Client: The site is a mostly helical surface where greasy side chains lie among charges of both signs. How does a nanobody cover the greasy part without offending the charges? The target is a bacterial HEPN domain-containing protein.

Target sequence: MNLLTLEWVEKAEGDLVTARREYHARKSPNYDAVCFHTQQAAEKYLKAFLQERGNPIPRVHSLIELLAIISNHDASFMLIQADLNLMEGYGVQFRYPGFSADKAEAKAALLAAERVCSFVRVKLNL

Starting nanobody: DVQLQASGGGSVQAGGSLRLSCVASQNIVRKSIMGWYRQVPGSQRERVALIHEDRTSYAGSVEGRFTISRDNAKNSIYLQMNNLKPEDSAVYYCRAETSYVYWGQGTQVTVSS

A model of the two together, with the target as the first chain:
Amino acid sequence: MNLLTLEWVEKAEGDLVTARREYHARKSPNYDAVCFHTQQAAEKYLKAFLQERGNPIPRVHSLIELLAIISNHDASFMLIQADLNLMEGYGVQFRYPGFSADKAEAKAALLAAERVCSFVRVKLNL
Amino acid sequence: DVQLQASGGGSVQAGGSLRLSCVASQNIVRKSIMGWYRQVPGSQRERVALIHEDRTSYAGSVEGRFTISRDNAKNSIYLQMNNLKPEDSAVYYCRAETSYVYWGQGTQVTVSS
């Protein structure tokens, strides 16, 4: 495996660990942070896949744009489209004042991220 | 070593139904990317349906007519094929993707007008 790919995976796993820890925090969990870190984990895993294939790493943060690029090479990634759509929507929504994630939204984002990361790990032979 | 055993093919009239089964020799169905592909002579294998965890994906030509499912306890996946058309005639292959890609030997589906 490419060393840069492993760095992407390591960073993504760090985000996923942070999201899990924050979701389960006993005192004052920050559900916006859960949604942020789940989106970051998914983005980094998708970029890890592009890195391992030797594709250029696009300067985009949109999960849906990354999915479109990747799907041209591997259509099986459409399996995670719904999970990516969910996390993308939350990432946009909860950036602005007056909008905050609740526990249920954070849980949905965490489950979506777990499914995405599990899928990409298969693709990376991890 | 993982082996995939596909079955359930046969001959059917257009508009009919068939159900394909694929049994894996090891306990891999729950965590793998599983799927059905098909091939007519002289063409590449084409993706028909995929399943991973609770997510499914279908080729446009079969969406609404075919349903992929799994039974983790039986280490199996299935393809329910309804409203079959002559264009669905092919050898159908089960595929499992883990750290490696495994293929079954295929099962023939023939749909007559």

Consultant: All structures and binding effects here are inferred by computation, not observed. Numbering runs sequentially along each chain, not by an antibody scheme.

The binder's CDR1 sets I33 against target F119, V122 and K123. In CDR2, L50 meets target S76 and L79, H52 meets S118 and F119, and R55 pairs with D83. From CDR3, E97 pairs with target K123. Every edit is to the binder, and each mutant is built on and compared with the incumbent, the best design so far.

Client: How does predicted affinity change with S57->D?

Consultant: It holds steady. This CDR2 serine rests against target L79, and aspartate does too. The added charge brings no new pairing, and the starting design remains the incumbent.

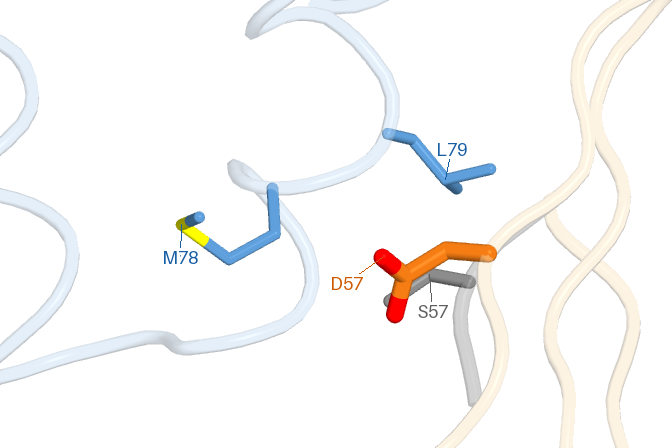
S57->D near target M78 and L79, with the old side chain gray, the new one orange and target residues blue. Each close-up shows one of several predicted models, with close polar atoms joined by dashes; the discussion ignores those that don't recur across predictions.

Client: Does E97->D disrupt association with the target?

Consultant: Yes, severely, in the prediction. E97 lies along target K123 and forms a salt bridge with it, whereas the mutant has no reliable bound arrangement. Aspartate keeps the charge but is one methylene shorter, so reach probably matters. E97 stays.

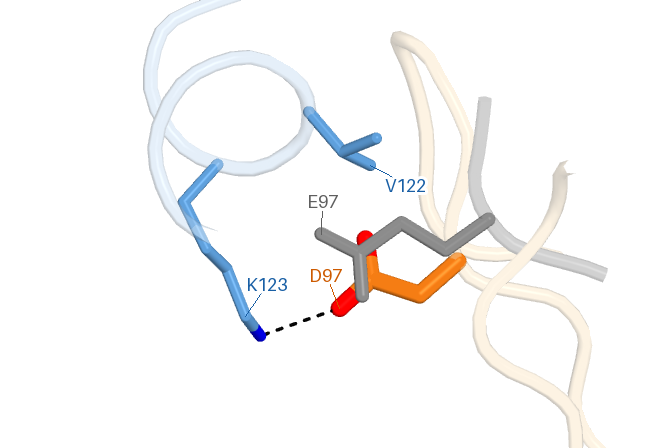
E97->D beside target V122 and K123.

Client: Stronger or weaker binding with Y100->R?

Consultant: Stronger, as predicted. Neither tyrosine nor arginine at this CDR3 position keeps a steady hold on the target, so the contacts don't explain the gain. This mutant becomes the incumbent.

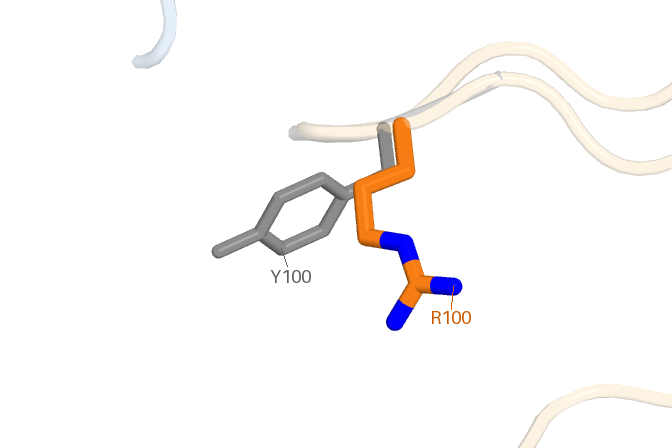
Y100->R, with no target residue close enough to draw.

Client: Say we put in I51->W. Gain, loss or no real change?

Consultant: A predicted loss. Both side chains only graze target L79. The bulky indole adds nothing at the interface and might disturb the binder's own CDR2, though that is conjecture. I51 stays.

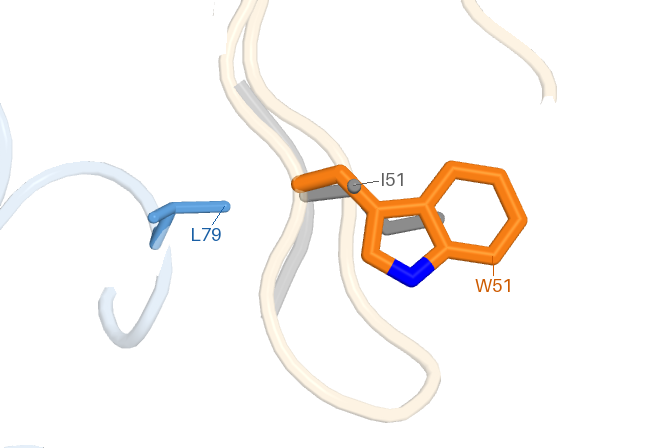
I51->W near target L79.

Client: S57->D again, now alongside R100: good idea or bad?

Consultant: Neither, really; modelled binding holds steady. Aspartate again takes over serine's contact with target L79, and the edit is not kept.

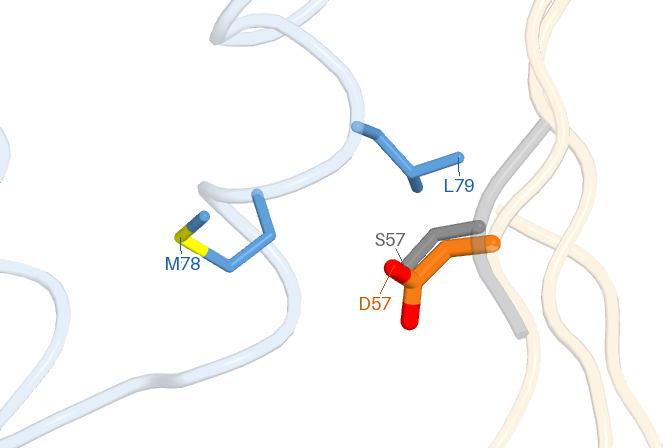
S57->D in the R100 background, near target M78 and L79.

Client: Describe what S57->N does to affinity.

Consultant: Predicted affinity stays level. The neutral amide leans on target L79 just as serine does. This position seems indifferent among these small polar side chains, charged or not, and S57 remains.

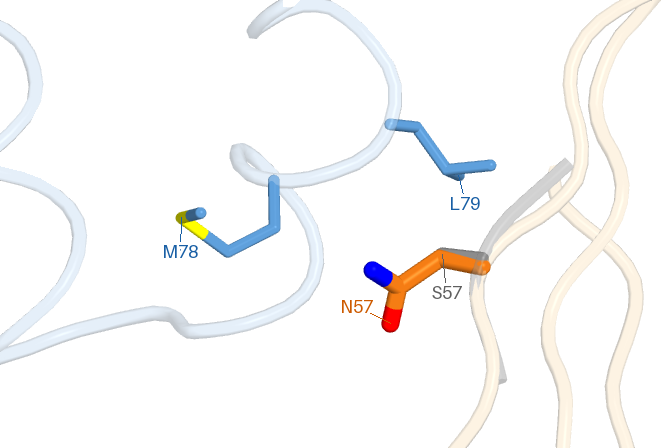
S57->N near target M78 and L79.

Client: Is association disrupted by D54->K?

Consultant: Yes, predicted association suffers badly. D54 in CDR2 sits at the fringe of target R115, and with lysine no dependable complex emerges. Reversing the charge puts a cation near that arginine and next to the binder's own R55, so repulsion is a plausible cause. D54 stays.

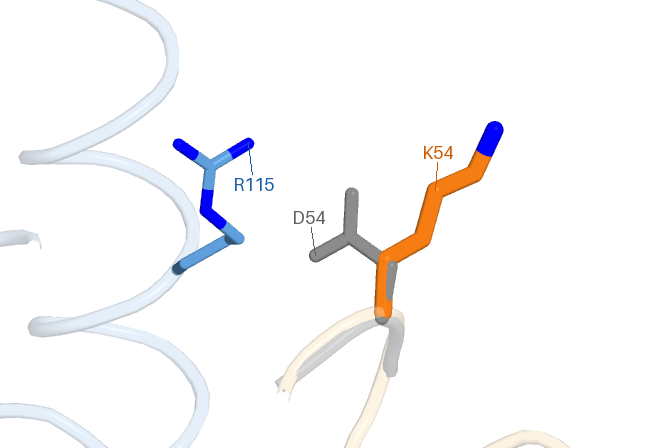
D54->K near target R115.

Client: Pick the word for K31->R: stronger or weaker?

Consultant: Neither; predicted binding is about equal. Lysine in CDR1 just brushes target V122, as does arginine. Exchanging long cations at the rim changes little, and the incumbent stands.

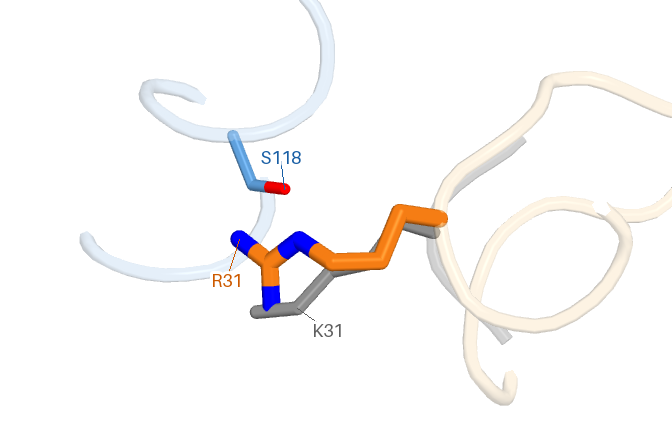
K31->R near target S118.

Client: Suppose we make H52->F. Gain, loss or no change?

Consultant: A large predicted gain. Histidine contacts target S118 and F119; phenylalanine keeps those and also lies against R115. Next door, binder E53 trades its hydrogen bond to S118 for a salt bridge with R115.

A nonpolar ring probably suits F119 and the arginine's hydrocarbon stem better than a polar imidazole, and the new ion pair may help. The incumbent now carries F52 and R100.

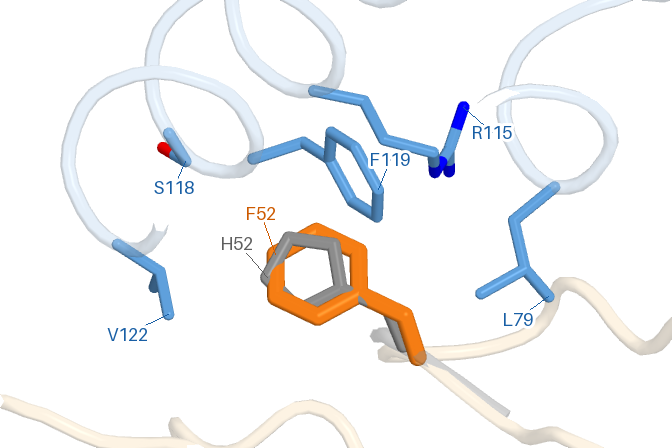
H52->F among target L79, R115, S118, F119 and V122.

Client: And I33->N, good idea or bad?

Consultant: Bad; predicted binding drops sharply. Isoleucine spans target F119, V122 and K123, but asparagine holds only F119. Though similar in size, a polar amide is presumably a poor cover for this greasy patch. I33 stays.

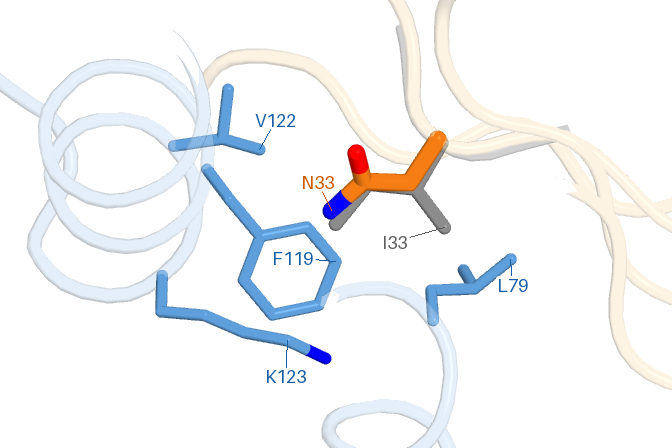
I33->N among target L79, F119, V122 and K123.

Client: What happens to affinity with R55->F?

Consultant: Predicted affinity falls steeply. R55 lies against target L79 and R115 and forms a salt bridge with D83, while the mutant finds no trustworthy placement. Phenylalanine removes a positive charge close to R115, but it cannot pair with D83, which appears to matter more. R55 stays.

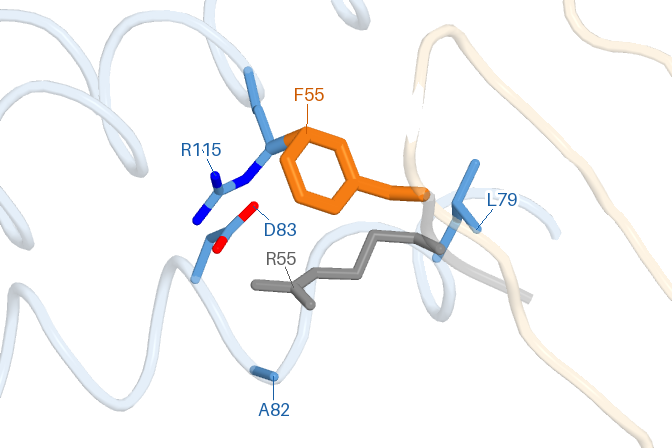
R55->F among target L79, A82, D83 and R115.

Client: Does F52->L disrupt association?

Consultant: Yes, heavily, as modelled. Leucine keeps target F119 but loses R115 and S118, and binder E53 loses its bridge to R115. The binder seems to shift: its I33 leaves target V122 and K123 for S76 and L79, and its S57 picks up M78. Hydrophobicity alone is apparently not enough, so F52 stays.

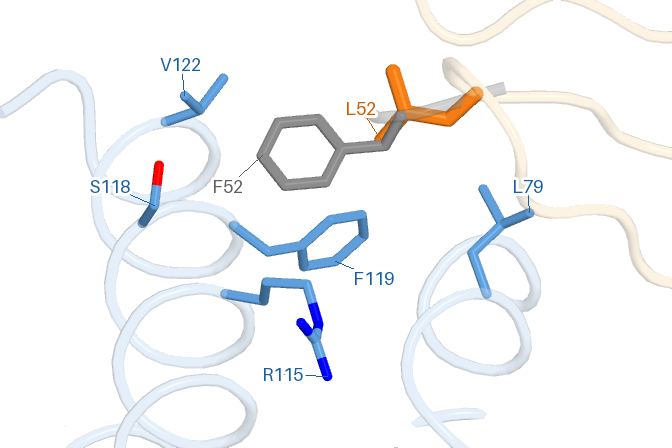
F52->L among target L79, R115, S118, F119 and V122.

Client: Is the L50->F mutant stronger or weaker?

Consultant: Much weaker, by prediction. The ring keeps leucine's contacts with target S76 and L79 and adds A75. However, binder F52 leaves target R115 and meets V122, binder S57 touches M78, and binder E97 comes near the like charge of target D74. The extra bulk probably pushes the interface out of register. L50 stays.

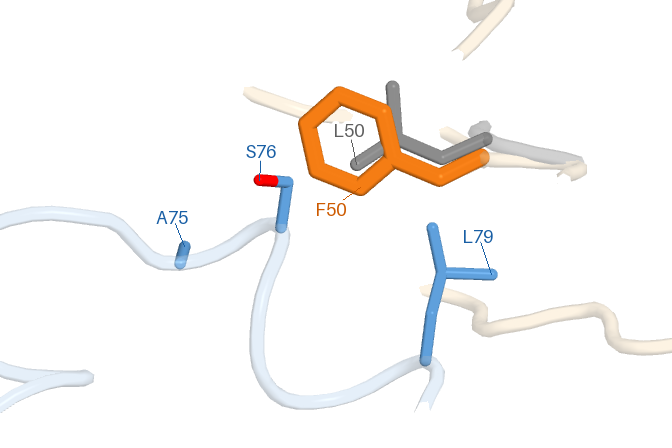
L50->F beside target A75, S76 and L79.

Client: Say we introduce S99->N. Any gain or loss?

Consultant: No real change is predicted. This CDR3 serine hydrogen-bonds to target N125 in the starting design but only skims it in the incumbent. Asparagine is equally peripheral and is not adopted.

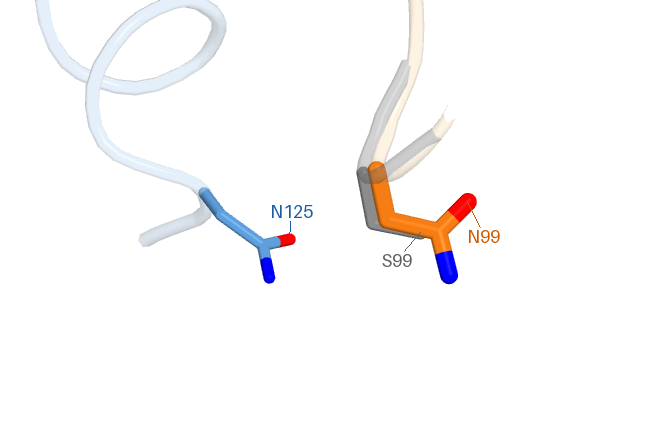
S99->N near target N125.

Client: F52->M: good or bad for binding?

Consultant: Bad; expected affinity drops a long way. Methionine retains target S118 and F119 but gives up R115, and binder E53's bridge to R115 disappears again. A flexible chain seems unable to stand in for the flat ring. F52 is retained.

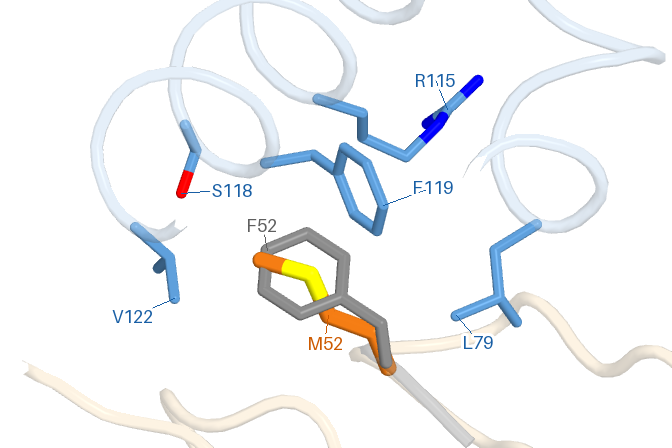
F52->M among target L79, R115, S118, F119 and V122.

Client: Describe the effect of S99->R.

Consultant: Predicted affinity holds steady. Arginine turns a glancing contact into a hydrogen bond with the backbone of target N125. A bond at the edge may merely repay the cost of displacing water and restraining a long side chain. S99 stays.

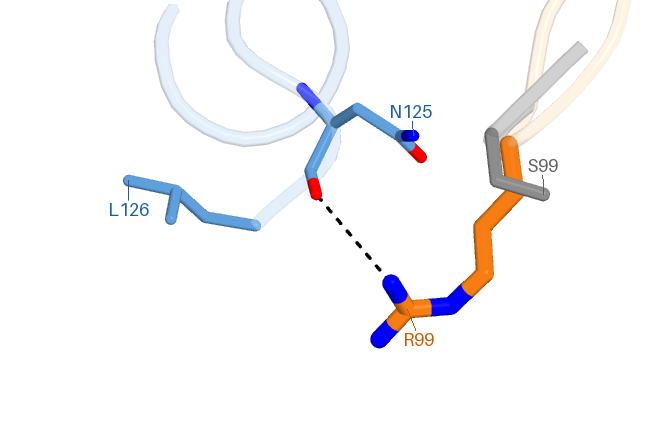
S99->R near target N125 and L126.

Client: Does F52->W disrupt association?

Consultant: Yes, predicted association weakens, though less than with leucine or methionine. Like phenylalanine, tryptophan touches target R115, S118 and F119, so the contacts alone don't account for the loss. The larger ring may simply fit less well. The incumbent is unchanged.

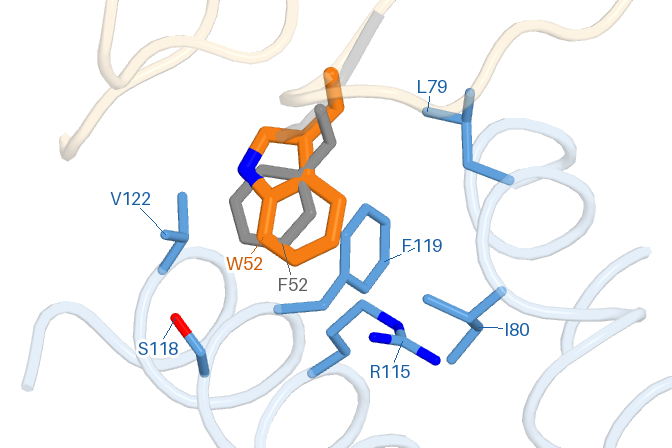
F52->W among target L79, I80, R115, S118, F119 and V122.

Client: Stronger or weaker with I33->A?

Consultant: Far weaker in the prediction, with no convincing bound structure. A methyl group probably cannot fill the space isoleucine occupies against target F119, V122 and K123. Taken with asparagine, this suggests the position needs both bulk and nonpolar character. I33 stays.

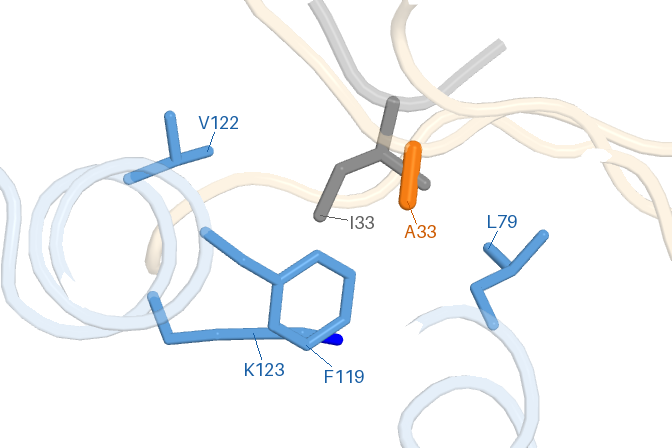
I33->A among target L79, F119, V122 and K123.

Client: Which design comes out best overall?

Consultant: The one carrying H52->F and Y100->R. It is predicted to bind far better than the start, with a confidently modelled interface in which binder E53 and D54 both form salt bridges with target R115.

Final sequence: DVQLQASGGGSVQAGGSLRLSCVASQNIVRKSIMGWYRQVPGSQRERVALIFEDRTSYAGSVEGRFTISRDNAKNSIYLQMNNLKPEDSAVYYCRAETSRVYWGQGTQVTVSS

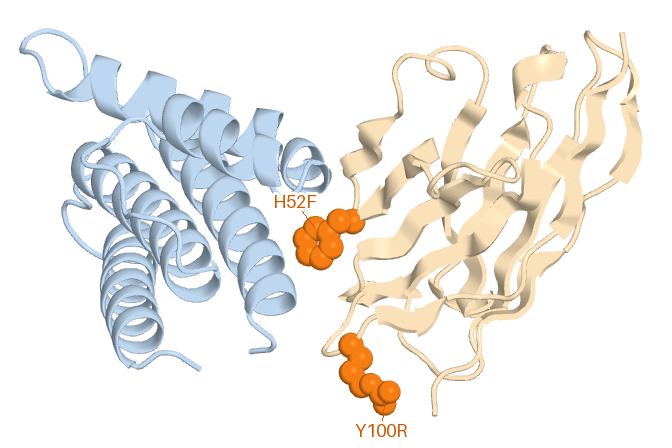
The final complex, target pale blue and binder pale orange, with side chains that differ from the start as orange spheres.

Client: So what does this target want from a binder?

Consultant: The predictions favor a closely fitted nonpolar core: binder I33 against target F119, V122 and K123, L50 against S76 and L79, and F52 against R115, S118 and F119. At 52, phenylalanine beats the polar ring, the larger ring and both non-aromatic chains tried.

Around that core they favor complementary charges with enough reach: binder E97 for target K123, R55 for D83, and the acidic E53 and D54 for R115. Binder R100 is also favored, for reasons the contacts don't reveal, while positions 31, 57 and 99 tolerate the polar replacements tried without benefit.

They argue against shrinking binder position 33 or making it polar, adding aromatic bulk at 50 or 51, shortening the acid at 97, reversing the charge at 54 and removing it at 55.